User: What is the target?

Advisor: An ASCH domain-containing protein from Candidatus Yanofskybacteria, possibly just one domain of it. All structures and binding effects here are model predictions, not experimental findings.

User: The target sequence is: MKRLNFVDEALIPIILGKKRITIRKYREGSHDVTFAQILRAEFPCGLGLLIRVTNTPDKTPLKMLSQDTLERDGYANHEEALADLKNFYPYLTMESDVIAISFEPLGYSISFEDQPLIDARDVAFPAW

The starting minibinder, 79 residues long, is: MKYTEKQLKRMSKALDILIAILKELKKLKKAGKLSAKEEAVLESLKKDAEQIISILEKAGFAKEKVQKQKDKFNKIFNN

In silico complex, binder last:
Amino acid sequence: MKRLNFVDEALIPIILGKKRITIRKYREGSHDVTFAQILRAEFPCGLGLLIRVTNTPDKTPLKMLSQDTLERDGYANHEEALADLKNFYPYLTMESDVIAISFEPLGYSISFEDQPLIDARDVAFPAW
Amino acid sequence: MKYTEKQLKRMSKALDILIAILKELKKLKKAGKLSAKEEAVLESLKKDAEQIISILEKAGFAKEKVQKQKDKFNKIFNN
């Protein structure tokens, strides 16, 4: 199963329905996800989410992302998105290609060093 | 089962996050904004937090921190 890494701070917004998009720097062969694909969202704390891709992601310059896309990731505007994304991609600019992955959570799991404490459960998360 | 120090540290970090999630879900429940499925998520995460607290207490891991975490957890459900 393909894995996608998130920061721990994204967990609460995702579970509460505030975040349903993640914006990543585009790299050929990276983040090659497709509509309806099932992914494992991994968090450093050991919690994992089972997620389904709900769009057909395609590369787009950061400056061209819609306001709705930015807000569904958790950004107020393009400038806020660039500032935060530069923590991960220091040379990113407004002209840089990014990919916006839309998703819905399906369940969660908790594991510690490949020893699952709790198996993934089928859960419903609040709609955004 | 015996857990390594690294595993216990990760469980304690996950517990902090679970407590924060439970606090937000409990607020929504008090406001009447949870569906039956979302209440099931709340109860499932509550049980997971209880299990982690038990593991950390049994291991004697970071007793002061775990007591503070347990106090926060109990305040959510006993308030």

Where does it sit?

Advisor: Two binder helices cover a largely hydrophobic site. The target contributes helical L11, I12, I15 and L16, strand residues including P105 to Y108 and I110, and loop residues including P44, C45, F112, E113, L117, I118 and R121. Each design is compared with the best so far, called the reference.

User: Binder E24, in helix 1, lies against target L16. Does E24H make the binder less effective?

Advisor: Yes, it is predicted to be less effective. No reliable pose emerges, so contacts cannot explain why. The starting design remains the reference.

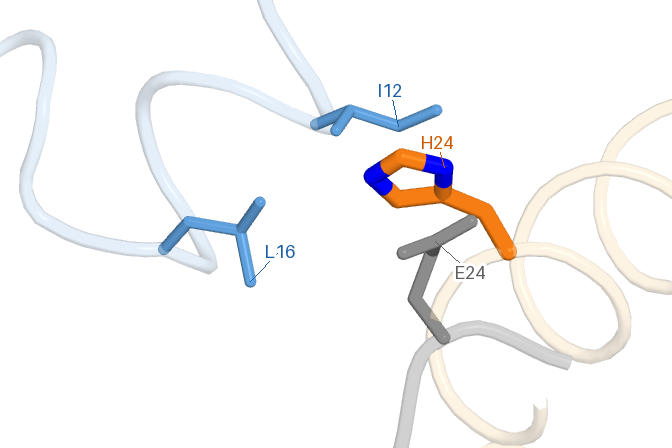
E24H near target I12 and L16, with the old side chain gray, the new one orange and target residues blue. In every panel, a dashed line is a polar contact in that particular model; only those that persist from model to model count as bonds in the text.

User: Binder S44, in helix 2, hydrogen-bonds to target Y108 and R121. Can S44L be regarded as beneficial?

Advisor: No, it is predicted to be detrimental and is dropped. The model cannot place this binder confidently; leucine may be too bulky here.

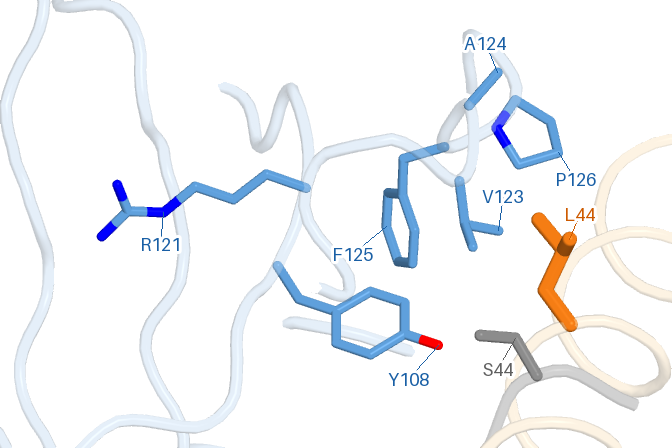
S44L near target Y108, R121 and V123.

User: In binder helix 2, K37 touches target A124 and E38 grazes P126. Do K37F and E38Q together raise, lower or preserve binding?

Advisor: They raise predicted binding greatly, making this the reference. F37 rests on target P105, Q38 hydrogen-bonds to the backbone of I15 and L16, and binder L25 and V41 gain contact with I15. An aromatic ring suits proline and a neutral amide suits exposed backbone, but neither substitution can be credited alone.

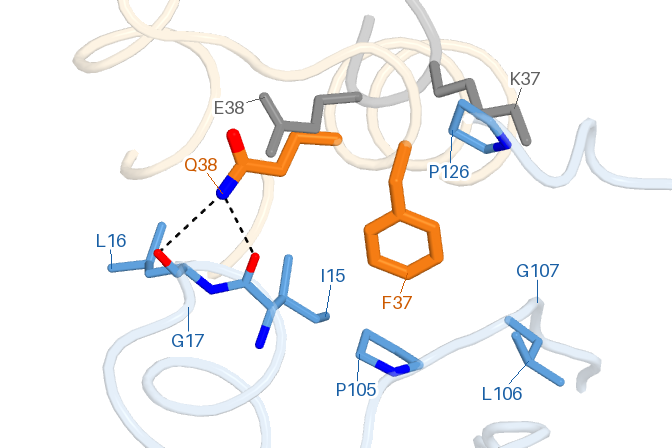
K37F and E38Q near target I15, L16 and P105, with the old binder laid onto the new pose.

User: Binder I17, in helix 1, touches target D8 and C45. Does I17V weaken the interaction?

Advisor: Yes, the modelled interaction weakens, and the reference stands. Valine keeps C45 but loses D8, while binder K6 and Q7 stop packing against target E113. The shorter side chain may leave this patch underfilled.

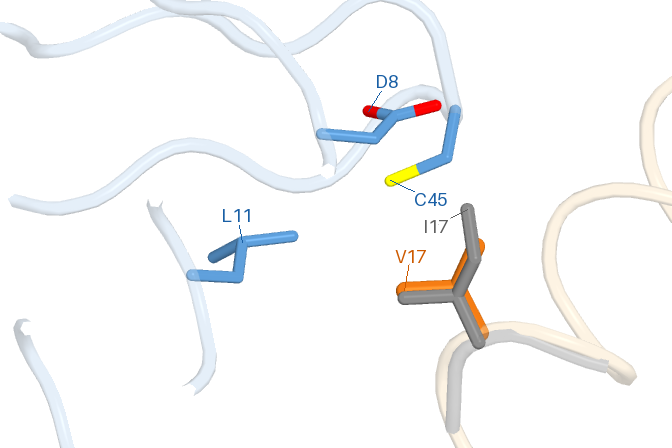
I17V near target D8, L11 and C45.

User: Binder L28 touches target L16, and A36 skims P126. Is complex formation favored or disfavored by L28F with A36V?

Advisor: Disfavored in the prediction, so neither is kept. F28 still meets L16, V36 has no steady partner, and binder E24 loses L16. The ring may displace E24, though the substitutions are not separated.

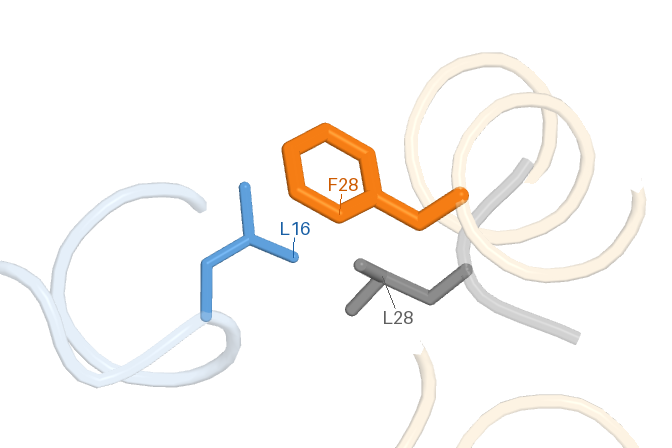
L28F beside target L16.

User: Binder K6, in helix 1, forms a salt bridge with target E113. Does K6R make the binder less effective?

Advisor: No, it is predicted to be about equally effective, and the reference stays. Arginine keeps the bridge, suggesting either positive side chain serves.

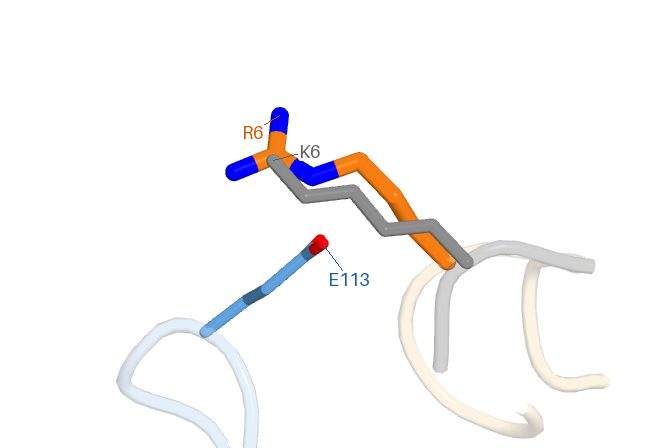
K6R beside target E113.

User: Binder R10 hydrogen-bonds to the backbone of target P44 and touches F112, while V41 touches I15. Is R10N with V41P beneficial?

Advisor: No, the pair is predicted to be highly detrimental and is discarded. The pose shifts: N10 bonds to target E113 instead of P44, P41 meets Y108, and binder K6 loses its salt bridge. Asparagine's short reach and proline's disruption of helix 2 are both plausible causes.

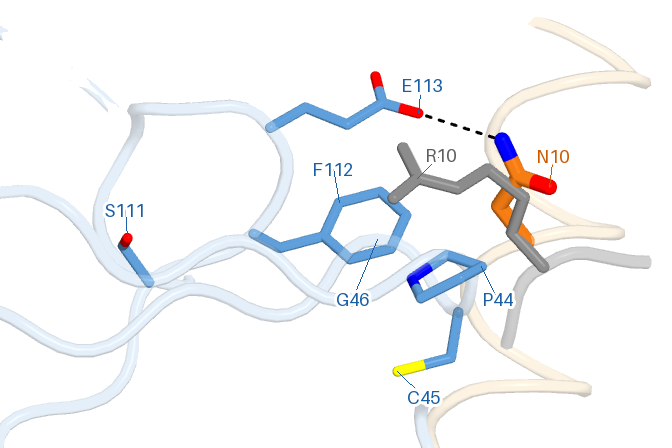
R10N near target P44, F112 and E113.

User: Binder A14 touches target C45 and F112, and I17 touches D8 and C45. Consider A14L with I17V. Is binding raised, lowered or preserved?

Advisor: Predicted binding rises, and both enter the reference. L14 contacts target C45 and I110, V17 keeps C45, and binder F37 gains L106. Since I17V alone is unfavorable, leucine probably drives the gain by filling hydrophobic space. Whether valine helps make room is unknown.

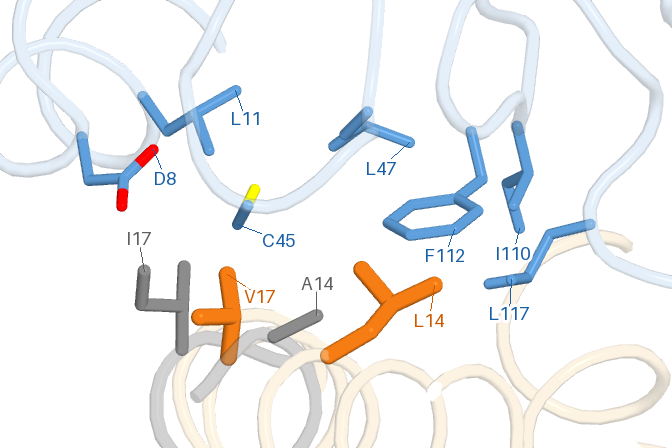
A14L and I17V near target C45, I110 and F112.

User: Binder E24 now lies across target I12 and L16, while Q51 grazes I118 and D122. Do E24D and Q51L weaken the interaction?

Advisor: Yes, markedly in the model, so both are dropped. L51 settles against I118, but D24 retains only L16. Aspartate's shorter stem may cover less hydrophobic surface and bring charge nearer to it, although Q51L could also contribute.

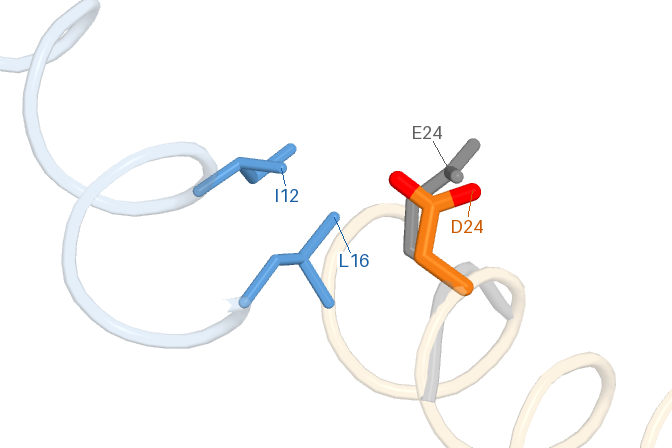
E24D near target I12 and L16.

User: Binder L25 touches target I15, and F37 covers P105, L106 and G107. Do L25I and F37Q favor or disfavor the complex?

Advisor: They strongly disfavor it in the prediction, and the reference holds. I25 only brushes I15, Q37 moves to target P126, and binder Q38 loses its backbone bonds. The pair appears to loosen this whole end of the interface.

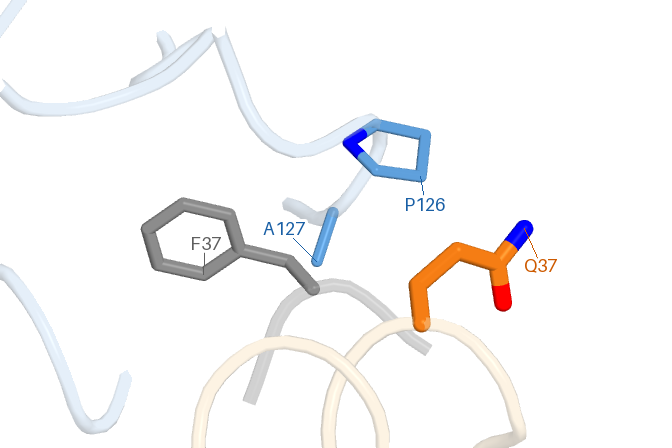
F37Q near target P126 and A127, with the old binder laid onto the new pose.

User: Binder Y3, in a loop, skims target L117 and I118, while Q38 bonds to the I15 and L16 backbone. Do Y3N and Q38F make the binder less effective?

Advisor: Yes, it is predicted to be far less effective, and neither is kept. N3 has no steady contact, and F38 touches I15 but its ring cannot replace the hydrogen bonds. That loss is the likelier cause, given how peripheral Y3 is.

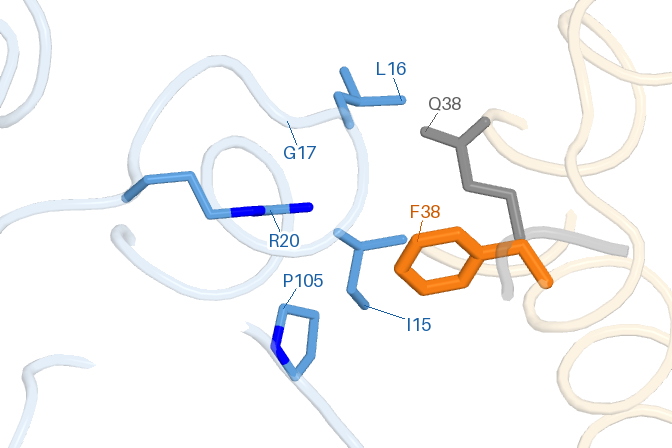
Q38F near target I15, L16 and G17.

User: Binder I21 rests on target I12 and I15, and Q38 has those same backbone bonds. Can I21L with Q38E be considered beneficial?

Advisor: No, the computed effect is strongly detrimental, leaving the reference unchanged. L21 keeps both partners, whereas E38 hardly reaches I15 or L16. Glutamate lacks the amide's hydrogen-bond donor, which probably matters, though leucine's different shape may too.

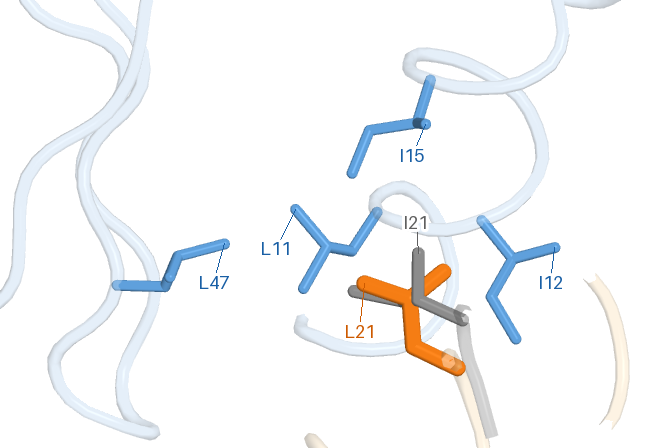
I21L near target L11, I12 and I15.

User: Binder E24 contacts target I12 and L16, and L28 contacts L16. Do E24P and L28I raise, lower or preserve binding?

Advisor: They lower predicted binding and are not retained. P24 keeps only L16, I28 scarcely meets it, and binder I21 loses I12. Proline may distort helix 1, but the two effects cannot be disentangled.

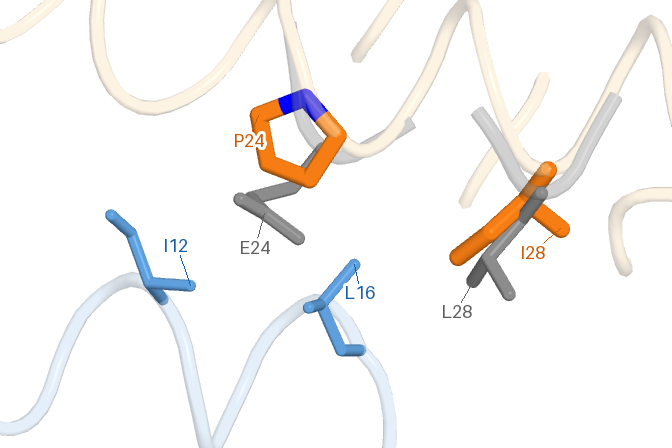
E24P and L28I near target I12 and L16.

User: In the reference, binder S44 lies against target Y108, with a backbone hydrogen bond to it. Does S44G weaken the interaction?

Advisor: No, the modelled interaction tightens, and this becomes the reference. G44 makes backbone hydrogen bonds with both Y108 and R121, while binder I21 gains target L11 and V41 regains I15. Removing the side chain probably lets the helix approach more closely, consistent with leucine's poor result here.

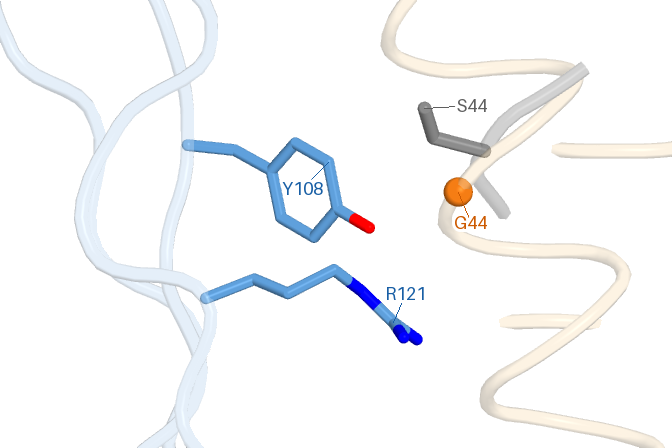
S44G near target Y108 and R121.

User: Binder L14 touches target C45, and F37 touches I15 and P105 to G107. Is the complex favored or disfavored by L14N with F37V?

Advisor: Heavily disfavored in the prediction, so both are dropped. No dependable pose is found. Making one hydrophobic contact polar while shrinking another plausibly undermines both helices' grip, but their shares are unknown.

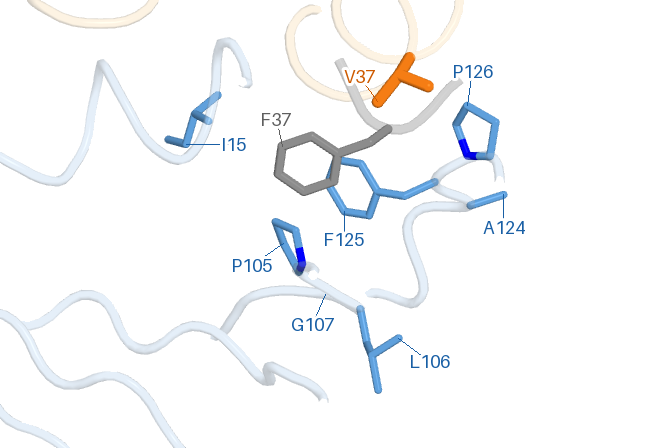
F37V near target I15, P105, L106 and G107.

User: Binder I55, in helix 2, only brushes target L117. Does I55G make the binder less effective?

Advisor: No, it is predicted to be about as effective, and the reference stays. G55 has no steady contact, suggesting this position adds little to the interface.

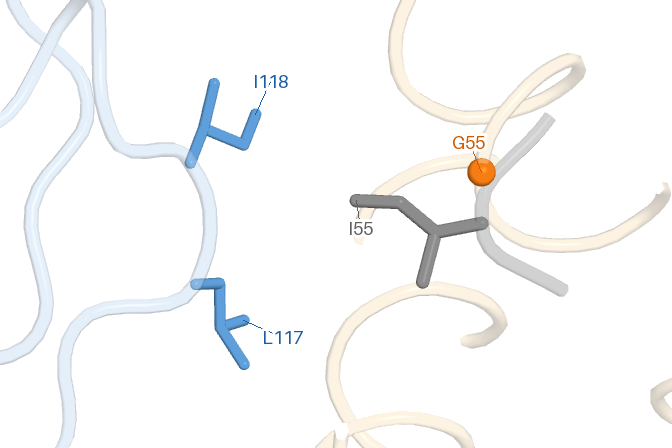
I55G near target L117 and I118.

User: Binder A20 skims target I12, and V41 touches I15. Are A20K and V41M beneficial?

Advisor: No, together they are predicted to be inconsequential and are not adopted. K20 stays marginal. M41 extends to target L49 and Y108, but binder I21 loses L11, so gains and losses may cancel.

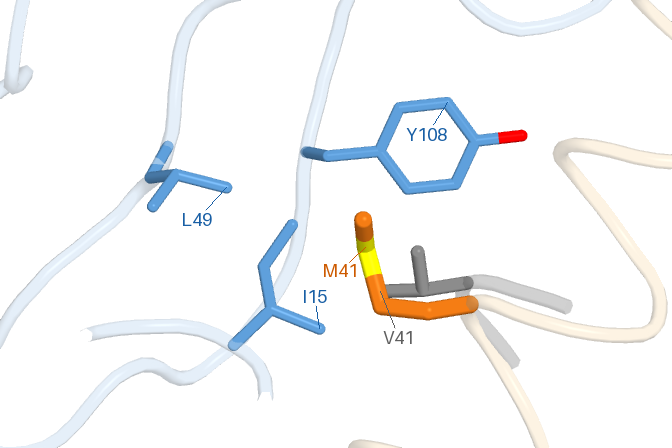
V41M near target I15, L49 and Y108.

User: Which design is best overall?

Advisor: The one carrying A14L, I17V, K37F, E38Q and S44G. It is predicted to bind far better than the start, with a confidently modelled interface.

Its sequence is: MKYTEKQLKRMSKLLDVLIAILKELKKLKKAGKLSAFQEAVLEGLKKDAEQIISILEKAGFAKEKVQKQKDKFNKIFNN

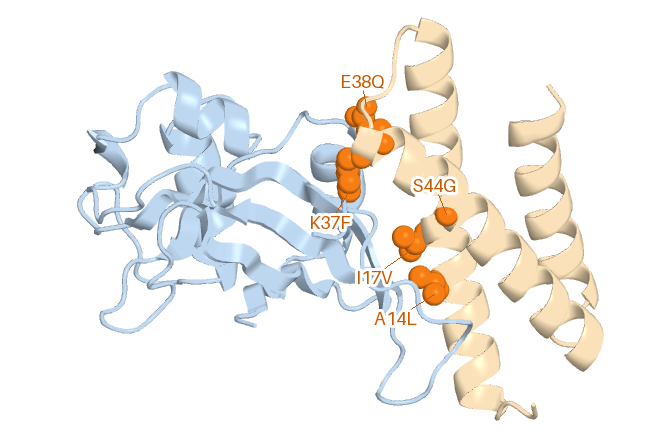
The final complex, with the target pale blue, the binder pale orange and side chains that differ from the start as orange spheres.

User: What does this target want from a binder?

Advisor: On binder helix 1, the predictions favor leucine at 14 with valine at 17 over target C45, and I21, L25 and the long stem of E24 over the target's L11 to L16 patch. Binder R10 reaches the target's P44 backbone and E113.

On helix 2, they favor an aromatic ring at 37 against target P105 to G107, a neutral amide at 38 for the I15 and L16 backbone, and glycine at 44 beside Y108 and R121. Binder D48 also bonds to those two, though it is never varied. Positions 20 and 55 seem tolerant, and 6 accepts lysine or arginine.

The predictions argue against bulk at 44, histidine at 24, and valine at 17 without the larger residue at 14. With less certainty, because the substitutions come in pairs, they also disfavor helical prolines, a shorter acid at 24, a polar residue at 14, a small or polar one at 37, and losing the amide at 38.